Scientist: The target is a GIY-YIG nuclease family protein from Planctomycetota, possibly just one domain: MRRLPRFYCYLLLSDKGEVYCGYTNDIRRRFKEHNSSSNTGWTRGRRWRLLAVKCFLDDRSALLFERWVKKRRWMKPAWIRHSQPRLGELRRRHGISSPH

The starting minibinder is: EEELRRLFSRLASSLSPKKRDIFELFFEEVRGLYRRNKERGAEEAAERFGPAQLRKLAEELSSLPDDAPDEALAAVYFKFSDALEAFDEFVESQ

Folding the sequences together gives this model.
């Protein structure tokens, strides 16, 4: 009955207009970490909203996608548009904000 | 696995570079599906689904004009990637 793990690539948008791209196996925890007052990374001190998300079945696929999106920037607008239904579901389940 | 890689190589050879990049992203996801379904004993389902989806994706990419907008290429990729995730969810629910 146990589920196999899944991996997520995501984009965050800050209240200052910055975009962060990352990957994780726990999107809820990682989103909270970026917005936490105890955050010590460069994303510290900003309010972050989830801008895009994509699920992968293994970590290699997620890493390849992350690398590719960072080098091939034309994918980001399409990814953001594609993500809107998934972000709506996440917001209903967990209260995770989506961008306007 | 070797049969899947040979299929990928054959289909990719006729694609333009940007289309090939997209095809490779999806190919890696199919390989992930194979590894995942081997781990949970559902290899046959993945081995039927994966090759069929590779052929369909290659056909759809090939049917797009050479000057197709980036959004159109991305939409095709996301459609196939979503279908792979939905397939995995279906297998998991069995």

Colleague: All structures and binding outcomes here are computer predictions from a modelled interface, not measurements.

Scientist: Are E to Y at binder position 29, D to Y at 70 and S to A at 81 favourable for binding?

Colleague: They are predicted to be neutral, so the starting design stays. On helix 2, Y29 keeps touching target F56, reaches L57 and hydrogen-bonds to the C55 backbone. On helix 4, Y70 still meets target W74, but A81 cannot hydrogen-bond to target K54. Gains and losses may cancel.

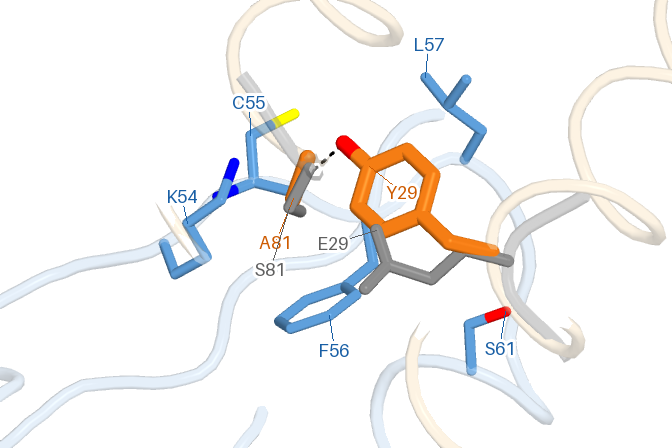
E to Y at 29 and S to A at 81 near target K54, C55 and F56, with old side chains gray, new ones orange and target residues blue. Dashes in these pictures mark polar contacts in a single prediction; the text goes by what most predictions agree on, which may be fewer bonds.

Scientist: How do E to W at position 29, R to K at 36 and D to K at 88 affect the favourability of binding?

Colleague: It drops sharply in the prediction. W29 still touches target F56, but K36 loses arginine's hydrogen bonds to the target backbone at L4, P5 and L57, and K88 loses the salt bridge to target R6. Lysine's single amine probably cannot replace arginine's several donors, though that edit isn't isolated.

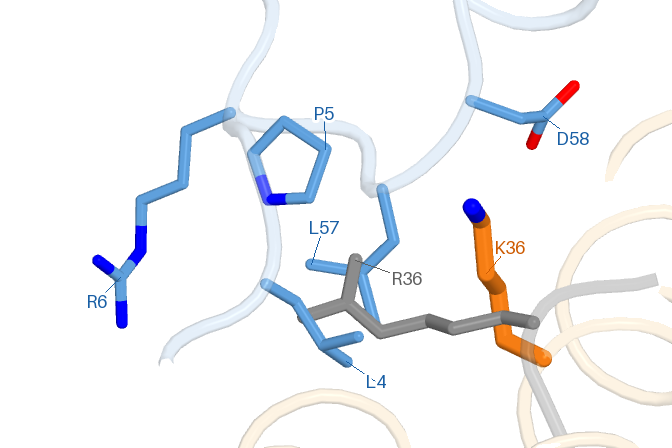
R to K at 36, beside target L4, P5 and L57.

Scientist: Can a mutant with E to K at position 71, E to D at 89 and E to K at 92 out-bind the starting design?

Colleague: No, it is predicted to fall far short. Binder E89 and E92 originally pair with target R6, while E71 grazes target R81. Lysines near those arginines could be repelled, but the mutant's placement is too uncertain to tell.

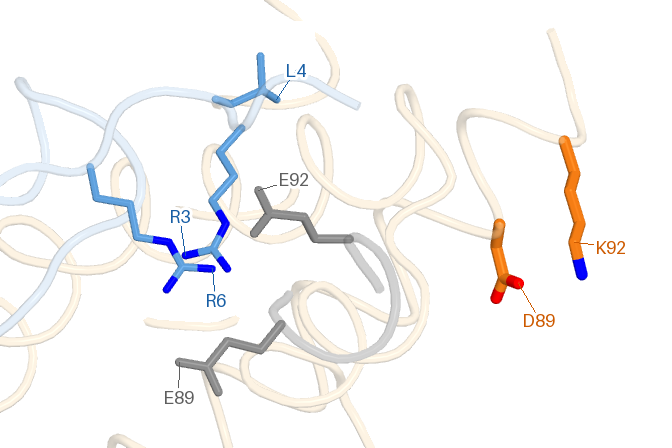
E to K at 92 and E to D at 89, overlaid on the earlier pose near target R3 and R6.

Scientist: Could E to K at position 28, R to K at 35 and E to R at 71 give a tighter hold?

Colleague: No, the predicted hold is much looser. Originally, binder E28 touches target S61 and L64, and binder R35 pairs with target D58. The mutant cannot be placed reliably, though added positive charge may suit this arginine-rich target poorly.

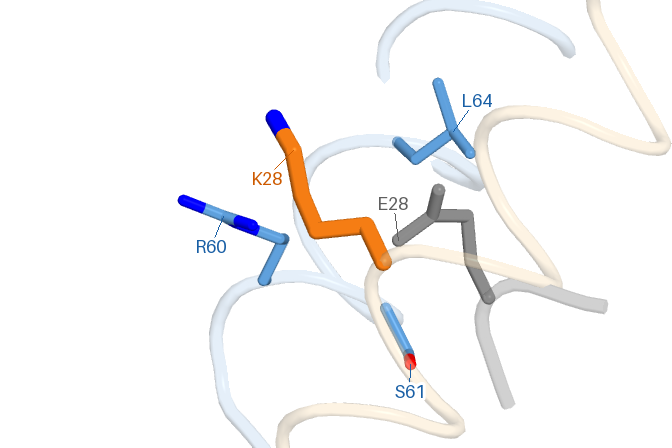
E to K at 28, overlaid on the earlier pose near target R60, S61 and L64.

Scientist: True or false: E to G at position 24 with R to F at 35 weakens binding.

Colleague: False; predicted binding is about equal, and the starting design stays. Binder E24 has no stable contact to lose. F35 gives up both the salt bridge to target D58 and an unfavourable proximity to target R60, which may balance out.

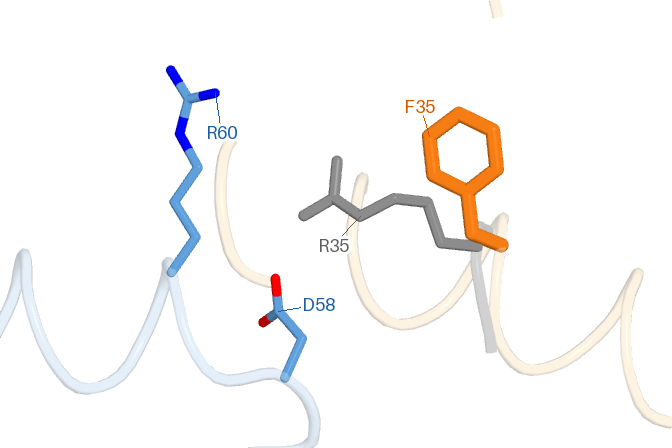
R to F at 35, near target D58 and R60.

Scientist: Is E to Y at position 29 with L to Y at 84 favourable?

Colleague: No, it is predicted to be strongly unfavourable. Y29 still touches target F56, Y84 loses leucine's faint contact with target L57, and binder R36 loses its bonds to the target's L4 and P5 backbone. Y29 is tolerated in the first mutant, so I suspect Y84 or the pairing.

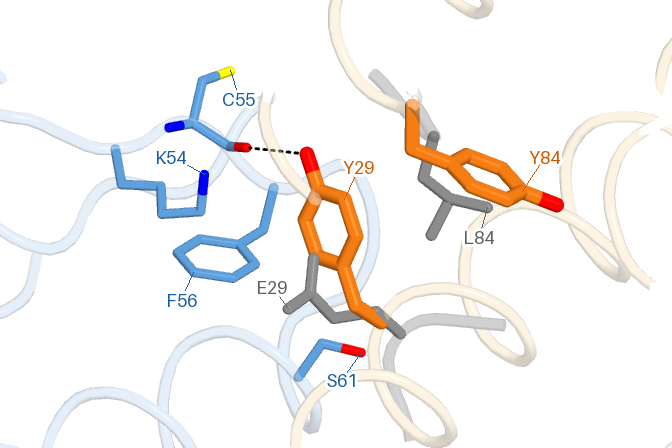
E to Y at 29 and L to Y at 84, with target K54, C55 and F56.

Scientist: What happens to binding favourability with L to Y at positions 25 and 33, plus D to E at 70?

Colleague: It is essentially unaffected in the prediction, so none is kept. Y25 retains target L64, F65 and W68 and adds a hydrogen bond to the S61 backbone. Y33 stays on target L57, and E70 on target W74. These hydrophobic patches seem to accept rings without rewarding them.

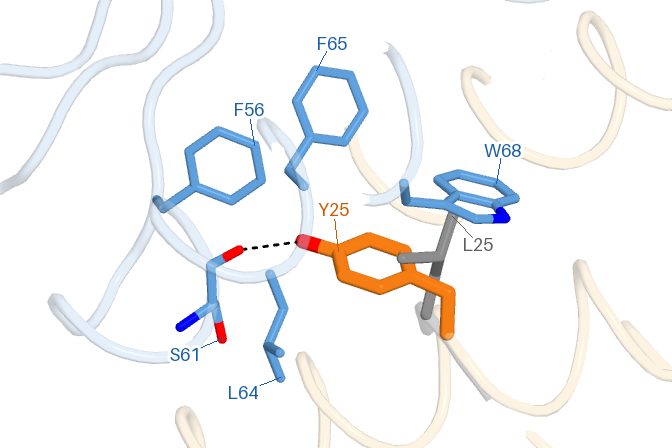
L to Y at 25, among target S61, L64, F65 and W68.

Scientist: Can a mutant with D to N at position 70, F to L at 78 and E to D at 89 out-bind the starting design?

Colleague: Yes, it is predicted to, and becomes the best design so far. N70 keeps target W74, and D89 still pairs with target R6. The smaller L78 retains target K54 and H82 but leaves F65, M75 and W79, while binder I22 and A74 now reach target M75. Leucine may let the helices settle differently, but no edit can take sole credit.

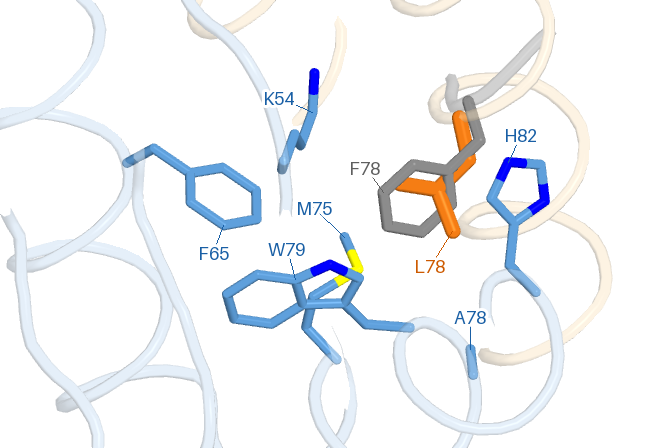
F to L at 78, among target K54, F65, M75, W79 and H82.

Scientist: Could S to G at position 14 and D to K at 89 tighten the hold?

Colleague: Yes, the predicted hold is tighter, and both carry forward. Position 14, on helix 1, has no lasting target contact either way. K89 lies against target R6 without the former salt bridge, and binder E85 loses its bridge there too. Binder R40 and E92 gain target M1 and R3, respectively, but the contacts don't clearly explain the improvement.

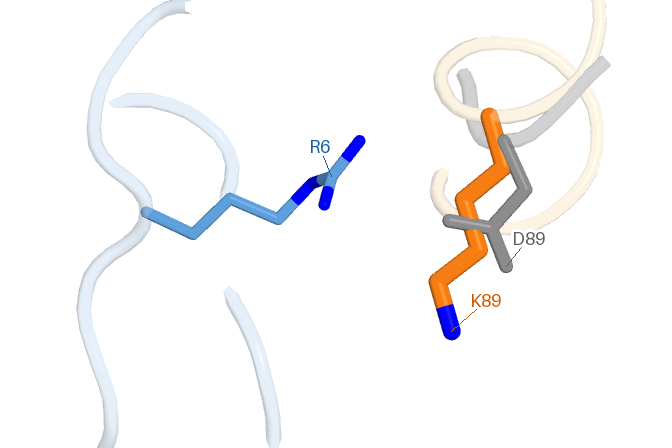
D to K at 89, beside target R6.

Scientist: True or false: R to E at position 35, N to V at 70 and E to Q at 92 weaken binding.

Colleague: True, predicted binding falls below the best design so far. E35 loses the pairing with target D58, while V70 keeps target W74. Q92 trades a salt bridge with target R6 for a hydrogen bond to the target's L4 backbone. Since phenylalanine is tolerated at 35, the lost charge at 92 may matter, as might an acid near target D58.

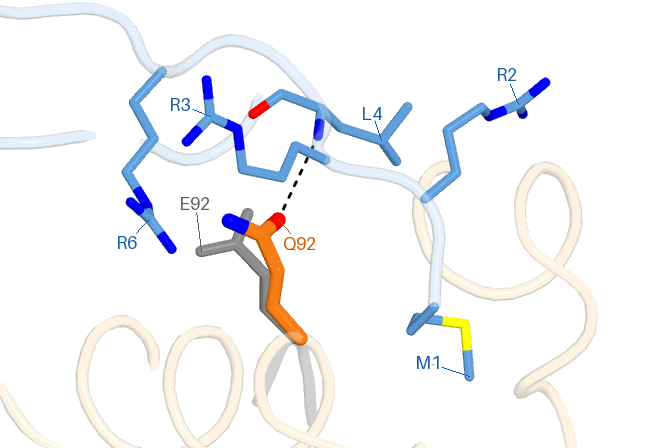
E to Q at 92, near target R3, L4 and R6.

Scientist: Is R to E at position 36 with L to F at 78 favourable?

Colleague: No, the prediction is unfavourable. E36 gains a salt bridge to target R6 but cannot donate arginine's hydrogen bonds to the target backbone. F78 regains target F65 and W79, while binder A74 loses target M75. Either edit could be responsible.

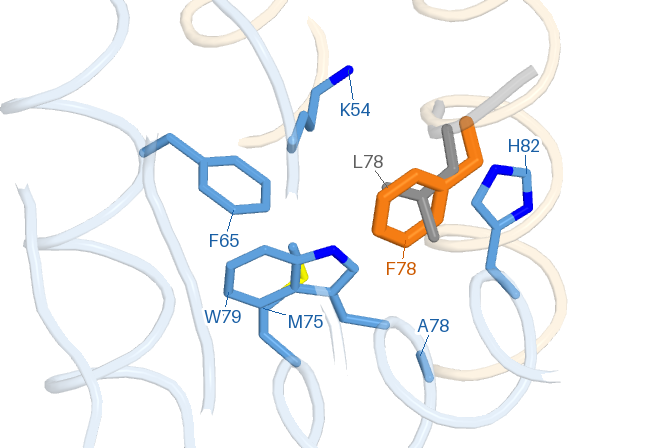
L to F at 78, among target F65, M75, W79 and H82.

Scientist: How does binding favourability respond to K to R at position 79 and A to S at 83?

Colleague: It stays level in the prediction, so neither is kept. Both sit on helix 4, where 79 only grazes target H82 and 83 makes no stable contact, before or after.

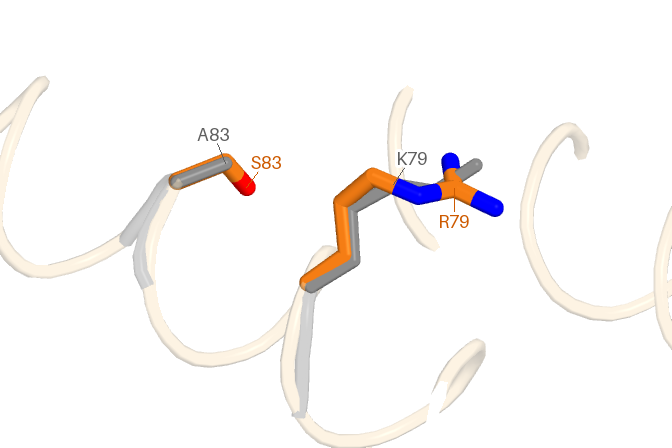
K to R at 79 and A to S at 83, with no target residue close enough to draw.

Scientist: Can a mutant with E to G at position 28, R to W at 35 and A to E at 74 out-bind the best design so far?

Colleague: No, it is predicted to fall short. G28 loses target L64, and W35 loses target D58. E74 keeps target M75 and adds the target's W74 and A78, but binder L25 and L33 come off target F65 and L57. Poorer packing along helix 2 may outweigh the additions.

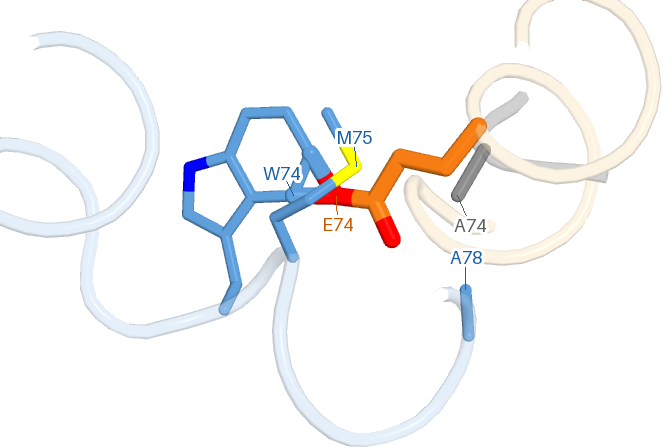
A to E at binder position 74, near target W74, M75 and A78.

Scientist: Could E to D at position 29, Y to D at 77 and K to R at 89 give a tighter hold?

Colleague: No, a looser one is predicted. D29 exchanges its salt bridge with target K54 for hydrogen bonds to L57, D58 and S61. D77 pairs with that lysine instead, but loses tyrosine's packing against target F65 and M75. R89 brings its charge close to target R6. New polar bonds may not repay the lost ring.

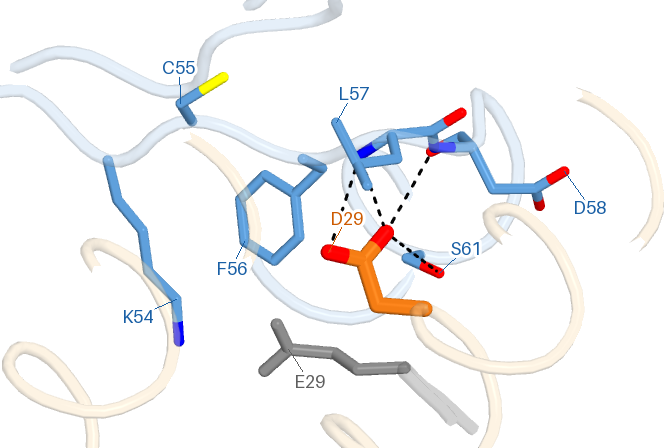
E to D at 29, near target K54, L57, D58 and S61.

Scientist: True or false: P to M at position 51 with K to D at 89 weakens binding.

Colleague: False; it is predicted to bind about as well, and neither edit is kept. Position 51, on helix 3, stays off the interface, while binder D89 and E85 regain salt bridges to target R6. This hints that the earlier gain owes more to binder G14 than K89, though neither is isolated.

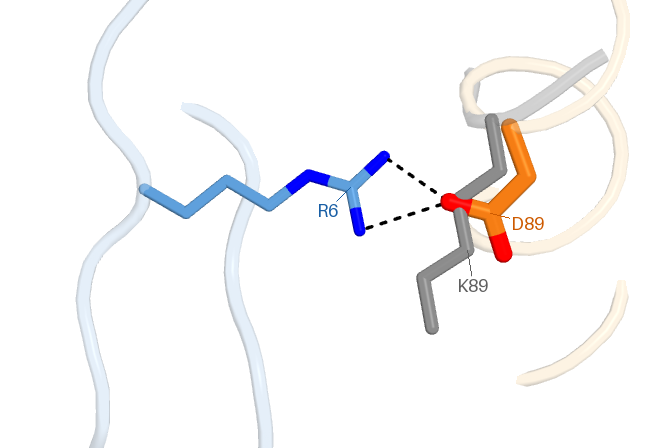
K to D at 89, beside target R6.

Scientist: Is F to V at position 80 with A to S at 83 favourable?

Colleague: It is predicted to be neutral, so the design stays unchanged. Neither helix 4 position engages the target before or after, and binder E92 loses its contact with target R3 at no apparent cost.

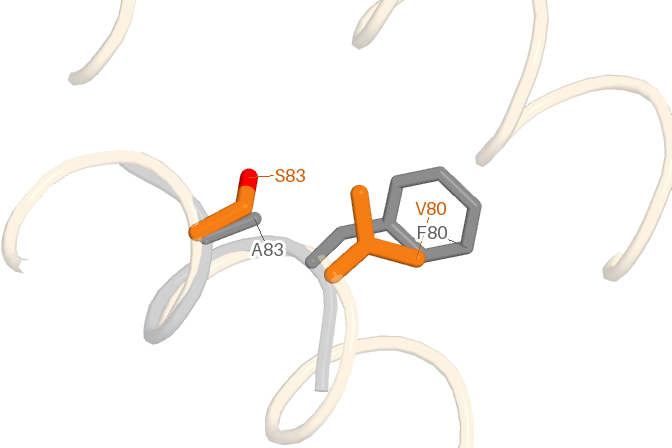
F to V at 80 and A to S at 83, with no target residue near enough to show.

Scientist: How do L to E at position 78, E to R at 85 and K to R at 89 affect binding favourability?

Colleague: It goes down in the prediction. Binder E78 gains a salt bridge to target K54 but leaves target A78. R85 loses the bridge to target R86 and approaches the positive K54, while R89 leaves target R6. Charge reversal at 85 is a plausible cost, as is an acid in the partly hydrophobic site at 78.

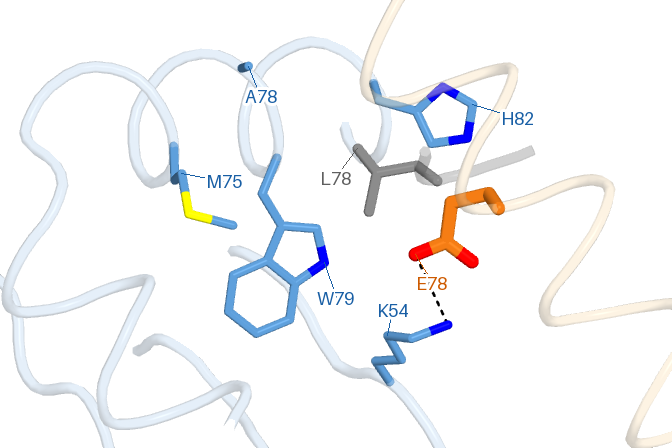
L to E at binder position 78, near target K54, A78 and H82.

Scientist: Can a mutant with E to D at position 28, N to S at 70 and Y to R at 77 out-bind the best design so far?

Colleague: No, its predicted binding is far weaker. D28 and S70 keep target L64 and W74, respectively, but R77 loses tyrosine's contacts with target K54, F65 and M75. Binder L25 and L33 also lose packing. Together with the aspartate mutant, this suggests that 77 suits a ring better than a charge.

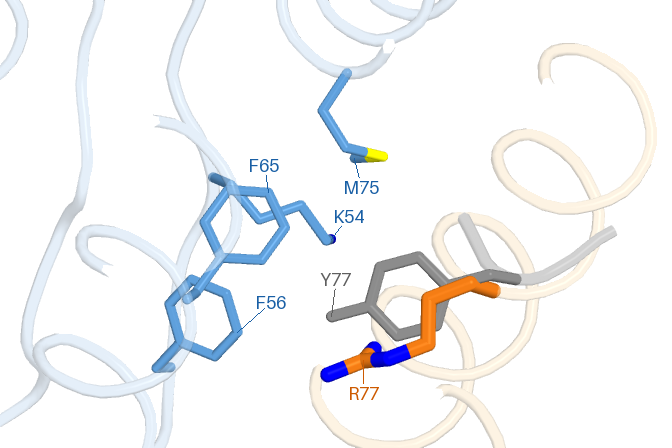
Y to R at 77, near target K54, F65 and M75.

Scientist: Could E to L at position 29 and R to K at 40 tighten the hold?

Colleague: No, the modelled hold is much looser. L29 keeps target F56 but cannot form the salt bridge to K54. The shorter K40 loses target M1 and L4, and binder E85 loses its bridge to target R86. Either edit may contribute.

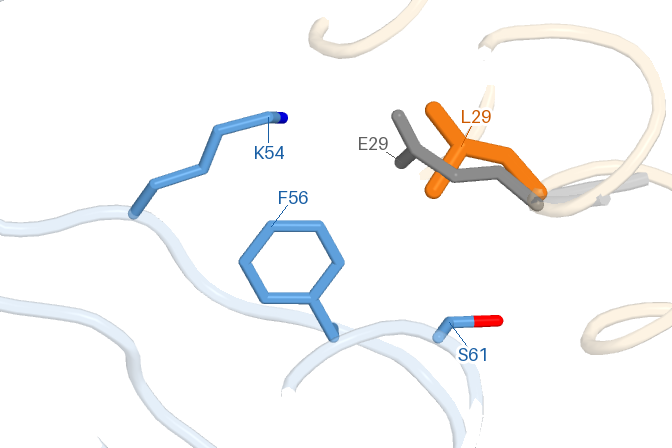
E to L at 29, near target K54, F56 and S61.

Scientist: Which design is best overall?

Colleague: The best predicted binder carries S to G at position 14, D to N at 70, F to L at 78 and E to K at 89: EEELRRLFSRLASGLSPKKRDIFELFFEEVRGLYRRNKERGAEEAAERFGPAQLRKLAEELSSLPDDAPNEALAAVYLKFSDALEAFDKFVESQ

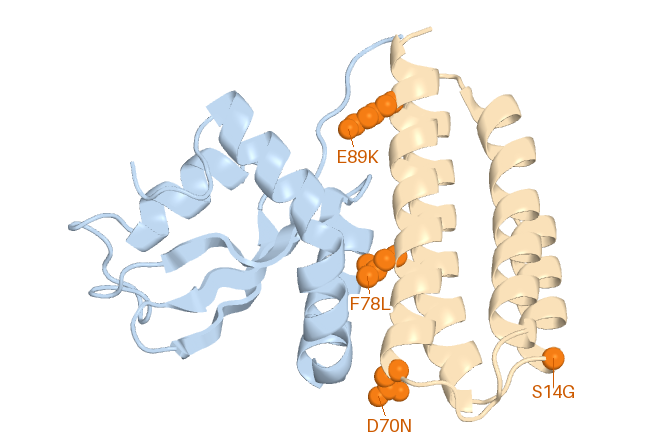
The final complex, with the target pale blue, the binder pale orange and side chains that differ from the start as orange spheres.

Scientist: What does this target want from a binder?

Colleague: The predictions favour hydrophobic packing from helices 2 and 4, though grouped edits make each preference an inference. Binder I22, L25, A74 and Y77 cover the target's F65, W68 and M75 patch. Leucine or tyrosine suits 25 and 33, while leucine appears preferable at 78, against target H82.

Around that core, they favour arginine at 36 to hydrogen-bond to the target backbone, and arginine at 40 to reach target M1 and L4. Acids face the target's positive residues: binder E29 pairs with K54, E85 with R86, and D88 and E92 with R6. Position 89 accepts either charge, and glycine at 14 may help indirectly.

They disfavour a charge at 77, replacing R36, and making 85, 88 or 92 positive. Extra contacts alone do not reliably improve predicted binding, especially when existing packing is lost.